Side-chain swaps in a minibinder against tRNA methyltransferase 112 homolog

The starting design was a 90-residue minibinder that laid its third and fourth helices, and the loop between them, against the tRNA methyltransferase 112 homolog from Dinophyceae.

Target sequence: MRLLTHNMLQCNKKGVQNGFPLRIKASKIVYEETEFNAVFIAAMVRKVEYPALLKAIEDIRHCSIVREDGGPENMSDNNESEPVPELPVLPAELPDNWEDDEALLEKLHTILLDVLLIDGSLVCPESGREFPVEKGIPNMLLHDDEI

Starting binder sequence: NGESKKIFDEIEKIVNSPEFDNAKDELKELFEQLLDELLVDHSVTPKLFYDIEFTLTYVLVMHGWKFKSDMVQRFFIAHTKHMEYLEANQ

A model of the two together, with the target as the first chain:
Amino acid sequence: MRLLTHNMLQCNKKGVQNGFPLRIKASKIVYEETEFNAVFIAAMVRKVEYPALLKAIEDIRHCSIVREDGGPENMSDNNESEPVPELPVLPAELPDNWEDDEALLEKLHTILLDVLLIDGSLVCPESGREFPVEKGIPNMLLHDDEI
Amino acid sequence: NGESKKIFDEIEKIVNSPEFDNAKDELKELFEQLLDELLVDHSVTPKLFYDIEFTLTYVLVMHGWKFKSDMVQRFFIAHTKHMEYLEANQ
Repeated sequence: MRLLTHNMLQCNKKGVQNGFPLRIKASKIVYEETEFNAVFIAAMVRKVEYPALLKAIEDIRHCSIVREDGGPENMSDNNESEPVPELPVLPAELPDNWEDDEALLEKLHTILLDVLLIDGSLVCPESGREFPVEKGIPNMLLHDDEI
Repeated sequence: NGESKKIFDEIEKIVNSPEFDNAKDELKELFEQLLDELLVDHSVTPKLFYDIEFTLTYVLVMHGWKFKSDMVQRFFIAHTKHMEYLEANQ
């Protein structure tokens, strides 16, 4: 699951008023490069919940990041000799001219699109309800008594 | 590739067209159809699920369907059920 997608998820359990952002307990994070496009990333960053993105990075920073061979998306150049980049450090607030800062846009691209949560859980910040993540798929299913 | 691929191809045509900014209601209807089809279409490939996840999230972000949209949650429920089907049927 990409962090762009995580930015759209909330806890919909009955009685929860403030189920966003979901907190992350990461067990496995994979790095898979995608083509950088500054115009595309700028357009997306204008619309995302930036404070929630900062919390997601904080939650996953302790987890080792690996490259994975033979994944479902293994149609790209998979070079095991290349180092995995460290999670970039993002500013607490977007600076006034952030759309023109290509180095910052590259960091945002890495965080939003190239970092994949593979195993762990997503946690409701209010209720503590855990949604398991297995093979990059969060199980968002709520039982009938939770709706 | 079944009916899910056909619906997704129609979505991609709109997303990559000049009409994208004005196609909110059409894209919403197509995604509703796609999410329903994903629950019954056992032919969907892992690649197609990943492509749908990305495109759905992109459309939700760009059209301002934040926070209260159940579509991403419904997508992951469909994907989970598909994986359970594959495990039960080898």

On binder helix 3, Glu53 and Thr57 hydrogen-bonded to target Thr5, while Phe54, Tyr58, Leu60, Val61 and Met62 covered a largely nonpolar surface that included target Met8, Phe40 and Met44. The loop reached target Phe20 and Glu49, and helix 4 rested on target Leu9 and the stretch from Ile137 to Leu141. All the complexes described here were modelled, so both structures and binding outcomes are predictions rather than measurements. Each mutant was made from, and compared with, the best design so far, called the incumbent.

1. V61L lengthened a helix 3 valine that touched target Met8 and Lys47. Predicted affinity rose, and the mutant became the incumbent. Leucine kept both partners and also reached target Met44 and Val48, suggesting that it filled nonpolar space that valine had left empty.

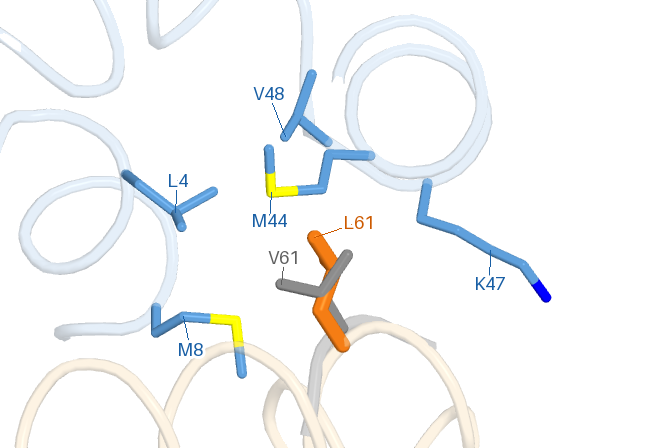
V61L is shown among target Leu4, Met8, Met44, Lys47 and Val48, with the old side chain gray, the new one orange and target residues blue. Each close-up shows one of several predicted models, with close polar atoms joined by dashes; some don't hold up in repeat predictions, and the text doesn't count them.

2. T57Y+K66Q changed a helix 3 threonine that touched target Leu4 and hydrogen-bonded to Thr5, and a loop lysine that met target Met8 and formed a salt bridge with Glu49. The pair was predicted to be neutral and was not kept. Tyrosine retained the threonine's partners and added target Met8, while glutamine made no lasting contact. The binder settled into a different position, bringing its Trp65 against the target. Gains may have offset losses, but neither swap's effect could be separated.

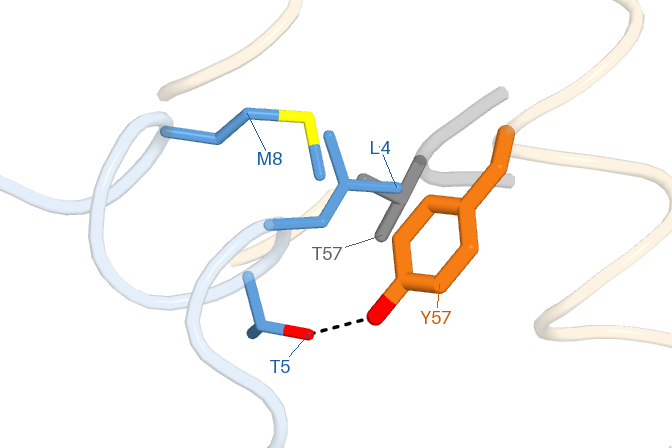
T57Y is shown beside target Leu4, Thr5 and Met8.

3. L60F put an aromatic ring in place of a helix 3 leucine lying against target Met8. The predicted effect was negative, so leucine stayed. Phenylalanine touched the same methionine, and the contacts did not explain the decline.

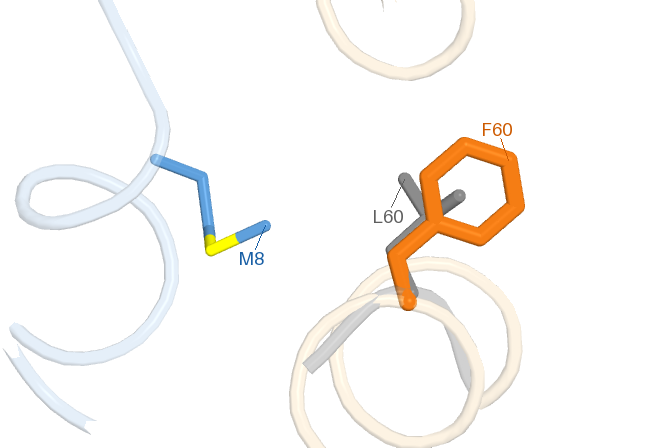
L60F appears next to target Met8.

4. L61W enlarged the leucine seated among target Met8, Met44, Lys47 and Val48. The modelled interface deteriorated sharply, and the swap was dropped. Tryptophan reached further, to target Leu4 and Asn7, but binder Thr57 lost its hydrogen bond to target Thr5, and binder Phe54 parted from target Arg2. The indole was probably too bulky to fit without disturbing its neighbours.

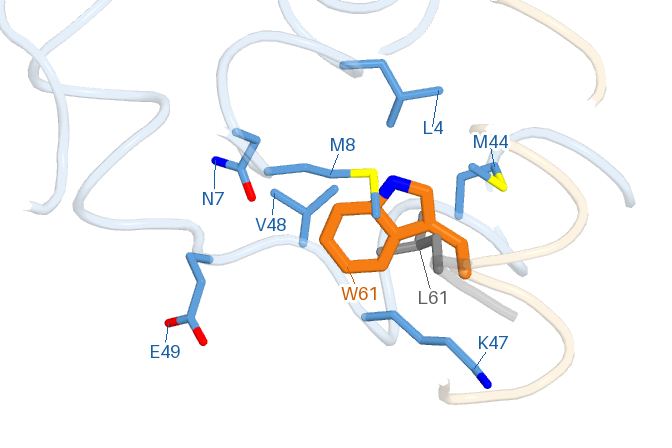
L61W is drawn with target Leu4, Asn7, Met8, Met44, Lys47, Val48 and Glu49.

5. E53K reversed the charge of a helix 3 glutamate that lay against target Thr5 and hydrogen-bonded to it. Predicted affinity fell steeply, and the incumbent stood. Neither the lysine nor binder Thr57 bonded to target Thr5, and the new positive charge sat near target Arg2. Repulsion likely compounded the loss of hydrogen bonding.

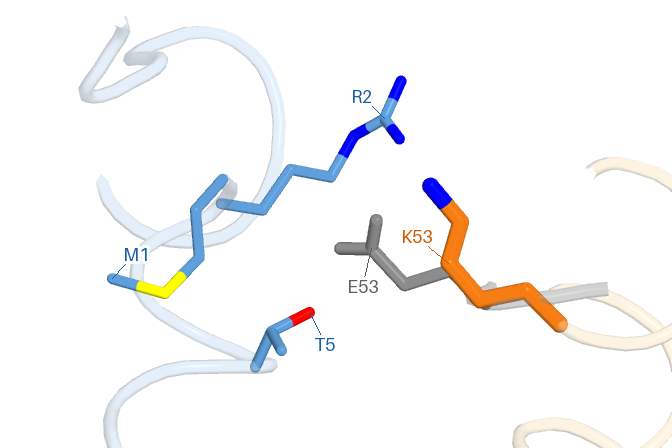
E53K is shown with target Met1, Arg2 and Thr5.

6. E53Y replaced the same glutamate, the partner of target Thr5, with an uncharged aromatic residue. This swap was predicted to be deleterious and was set aside. Tyrosine still hydrogen-bonded to target Thr5, but the binder moved, and its Phe54 lost contact with target Arg2 and Phe40. A hydrogen bond alone seemed insufficient, with glutamate's shape or charge probably mattering too.

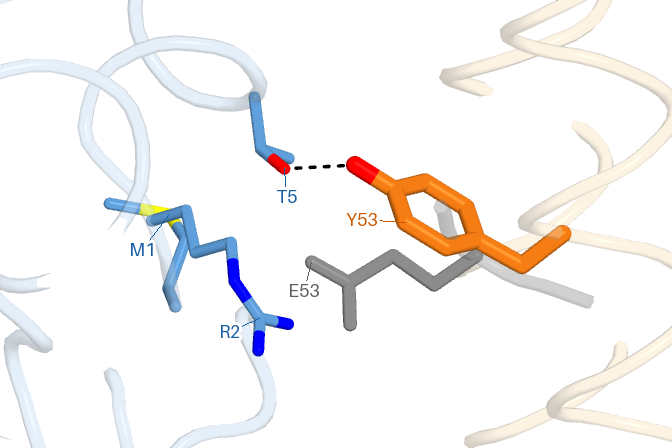
E53Y appears beside target Met1, Arg2 and Thr5.

7. I77V trimmed a helix 4 isoleucine that rested on target Met140 and Leu141. Predicted affinity was essentially unchanged, and isoleucine was retained. Valine touched only target Leu141, which suggested that reaching the methionine from this position was worth little.

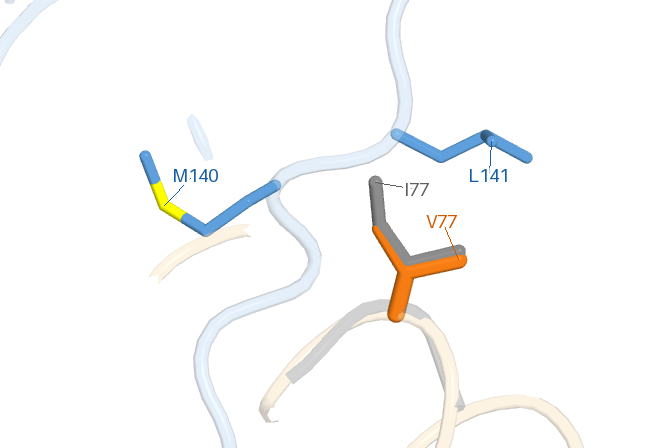
I77V is drawn with target Met140 and Leu141.

8. T57F exchanged the threonine that touched target Leu4 and bonded to Thr5 for a ring with no hydroxyl. The swap was expected to hurt and was not carried forward. Phenylalanine leaned on target Thr5 and Met8 but gave up Leu4 and the hydrogen bond, while binder Phe54 lost target Arg2. The added nonpolar surface apparently could not replace the fit of a small polar residue.

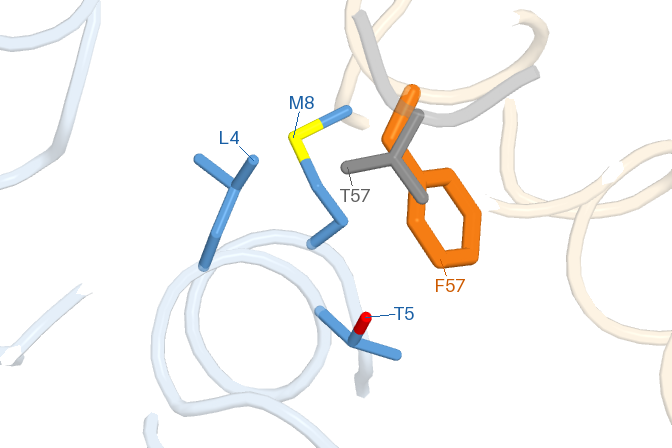
T57F is shown near target Leu4, Thr5 and Met8.

9. F67W enlarged a loop phenylalanine that contacted target Met8 and Phe20 in the incumbent. The predicted effect was negligible, leaving the incumbent in place. Tryptophan lay against target Glu49 instead, binder Val72 picked up target Met8, and binder Thr57 lost its hydrogen bond. The loop seemed able to accommodate either ring.

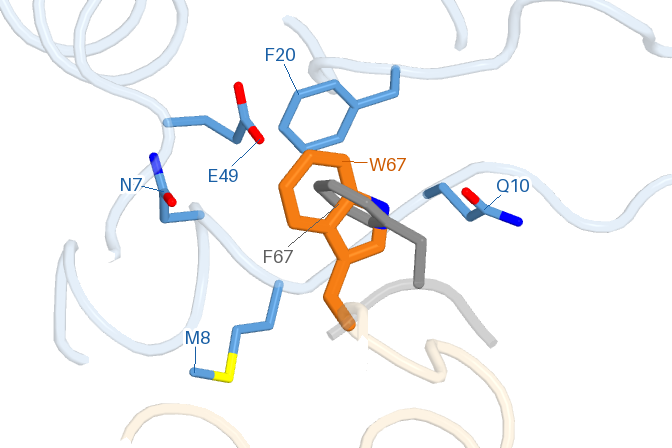
F67W appears with target Asn7, Met8, Gln10, Phe20 and Glu49.

10. T57W placed the largest side chain where threonine met target Leu4 and Thr5. It was predicted to be strongly deleterious, and threonine stayed. Tryptophan kept a hydrogen bond to target Thr5 and added Met8, yet binder Phe54, Tyr58 and Leu61 lost target Arg2, Met44 and Val48, respectively. The indole probably made its own contacts at the cost of unseating the rest of helix 3.

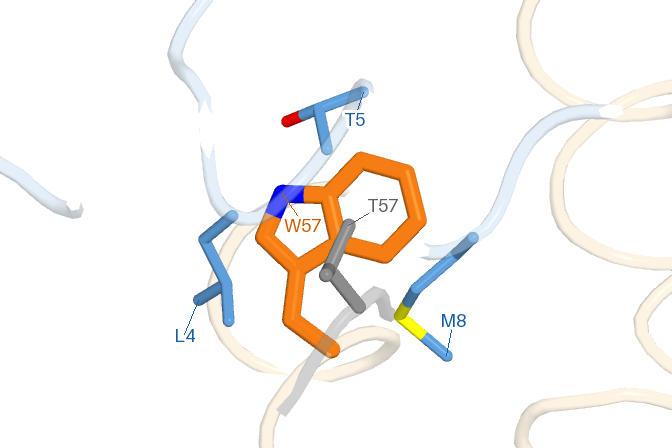
T57W is drawn beside target Leu4, Thr5 and Met8.

11. E53T+H79L altered both the glutamate bonded to target Thr5 and a helix 4 histidine resting on target Ile137. The predicted effect was strongly negative, and neither swap was kept. The new threonine found no stable partner, leucine only grazed target Ile137, and binder Thr57 lost its bond to target Thr5. Losing glutamate was a plausible cause, given the earlier swaps there, but H79L may have contributed.

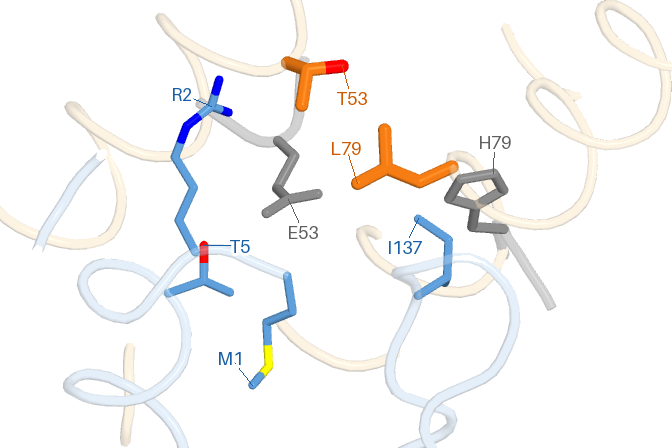
E53T+H79L is shown with target Met1, Arg2, Thr5 and Ile137.

12. F76M substituted a flexible chain for a helix 4 ring that touched target Met1, Thr5, Leu9 and Pro138. Predicted affinity held about level, so phenylalanine remained. Methionine contacted target Pro138 and Met140, while binder Thr57 traded its hydrogen bond for contact with target Met8. Despite the ring's broad reach, another sizeable nonpolar residue appeared adequate.

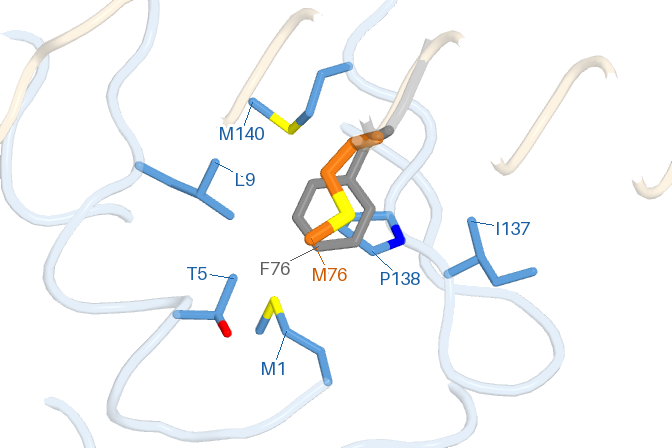
F76M appears among target Met1, Thr5, Leu9, Ile137, Pro138 and Met140.

13. L61K introduced a charge where leucine lay against target Met8, Met44, Lys47 and Val48. Predicted affinity fell far below that of the incumbent, which was retained. Lysine hydrogen-bonded to target Asn7 and the backbone of target Lys47 but lost Val48, and the binder's loop shed contacts with target Met8 and Phe20. The new bonds probably did not repay the cost of placing a charge in a mostly nonpolar pocket.

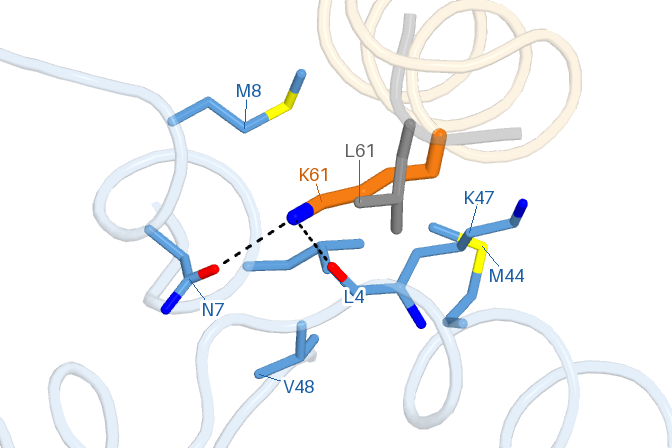
L61K is drawn among target Leu4, Asn7, Met8, Met44, Lys47 and Val48.

14. T57S+M83R removed a methyl group from the threonine beside target Leu4 and Thr5, and replaced a helix 4 methionine that touched target Ile137. The modelled interface improved, and both swaps entered the incumbent. Serine preserved the threonine's contacts, including the hydrogen bond. Arginine still lay along target Ile137 and added a hydrogen bond to the backbone of target Glu134. That bond offered a possible explanation, although neither swap was tested alone.

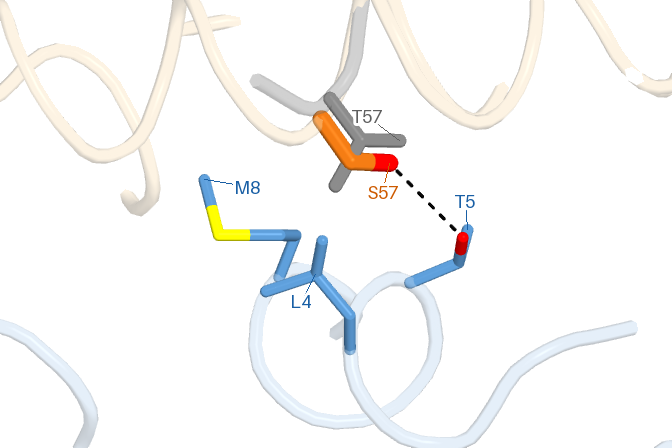
T57S is shown next to target Leu4, Thr5 and Met8.

15. E53D shortened the glutamate, which now hydrogen-bonded to the backbone of target Arg2 as well as to Thr5. The change was expected to hurt, and glutamate stayed. Aspartate kept only the hydrogen bond to target Thr5. Since the charge was the same, the shorter reach was the likely cause.

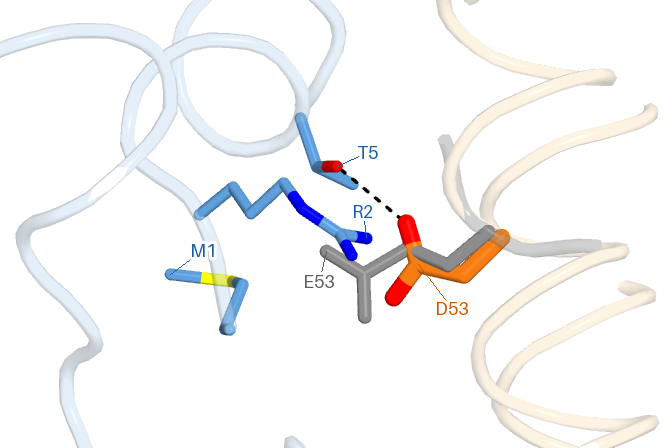
E53D appears with target Met1, Arg2 and Thr5.

16. F54E put an acid in place of the helix 3 ring that contacted target Arg2, Leu4, Phe40 and Leu113. The modelled interface deteriorated greatly, and the mutant was discarded. Glutamate still touched target Arg2 and Leu113, but formed no salt bridge and lost Leu4 and Phe40. Even with an arginine nearby, this site seemed to need nonpolar bulk.

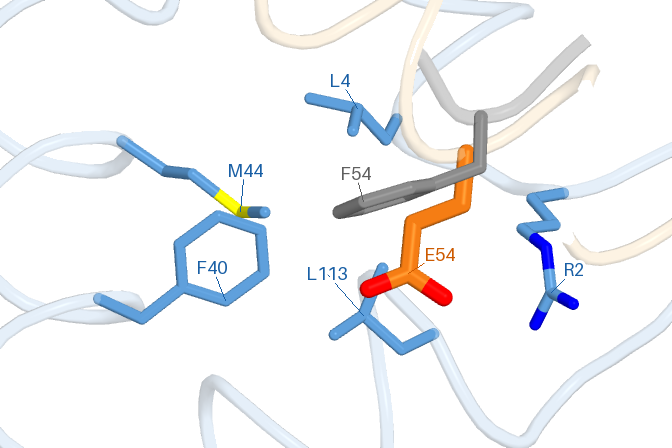
F54E is drawn with target Arg2, Leu4, Phe40, Met44 and Leu113.

17. K66P replaced the loop lysine that touched target Met8, bonded to the backbone of target Lys47 and paired with target Glu49. The swap was predicted to be neutral and was not adopted. Proline had no persistent contact with the target. The lysine's interactions therefore seemed to add little overall, as is common for salt bridges exposed to water.

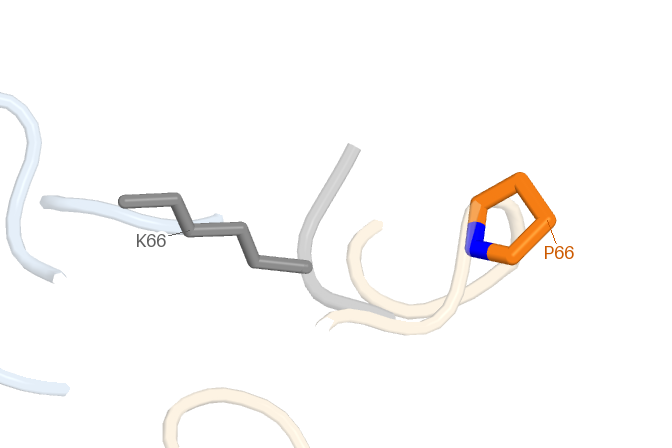
K66P is shown with the old binder laid onto the new pose and no target residue near enough to draw.

18. Y50D placed an acid on helix 3, where tyrosine hydrogen-bonded to target Arg2 through its backbone alone. The swap was predicted to be beneficial and was carried forward. Aspartate kept the backbone bond and formed a salt bridge with target Arg2, as binder Glu53 now did too. Matching that positive charge with neighbouring carboxylates probably accounted for the gain.

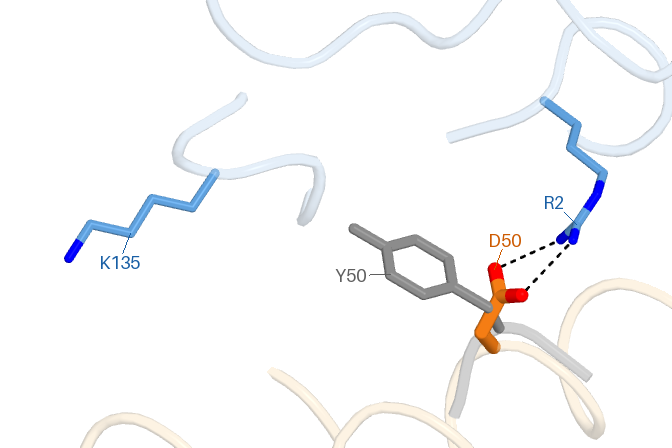
Y50D appears beside target Arg2 and Lys135.

The best design overall carried Y50D+T57S+V61L+M83R. Its predicted affinity was far higher than that of the start, and its interface was modelled with confidence.

Final binder sequence: NGESKKIFDEIEKIVNSPEFDNAKDELKELFEQLLDELLVDHSVTPKLFDDIEFTLSYVLLMHGWKFKSDMVQRFFIAHTKHREYLEANQ

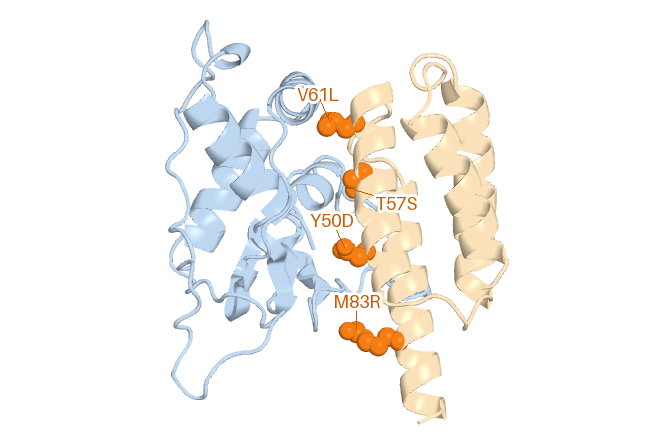
The whole final complex is shown with the target pale blue, the binder pale orange and the side chains that differ from the start as orange spheres.

The predictions favored a binder whose helix 3 paired an acidic patch with a closely fitted nonpolar face. Near target Arg2 and Thr5, they called for aspartate at binder position 50 and glutamate at 53, where both charge and length appeared to count. The target surface formed by Leu4, Met8, Phe40 and Met44 was best served by phenylalanine at binder position 54 and leucines at 60 and 61. A small hydroxyl residue suited position 57, and serine there was favored together with arginine at 83, which reached the target backbone.

Binder positions 66, 67, 76 and 77 tolerated the swaps tried. The changes to avoid, on these predictions, were a charge at 54 or 61, a positive, aromatic or shortened residue at 53, phenylalanine at 57 or 60, and tryptophan at 57 or 61. Extra contacts from one side chain did not raise predicted affinity when they came with substantial losses among its neighbours.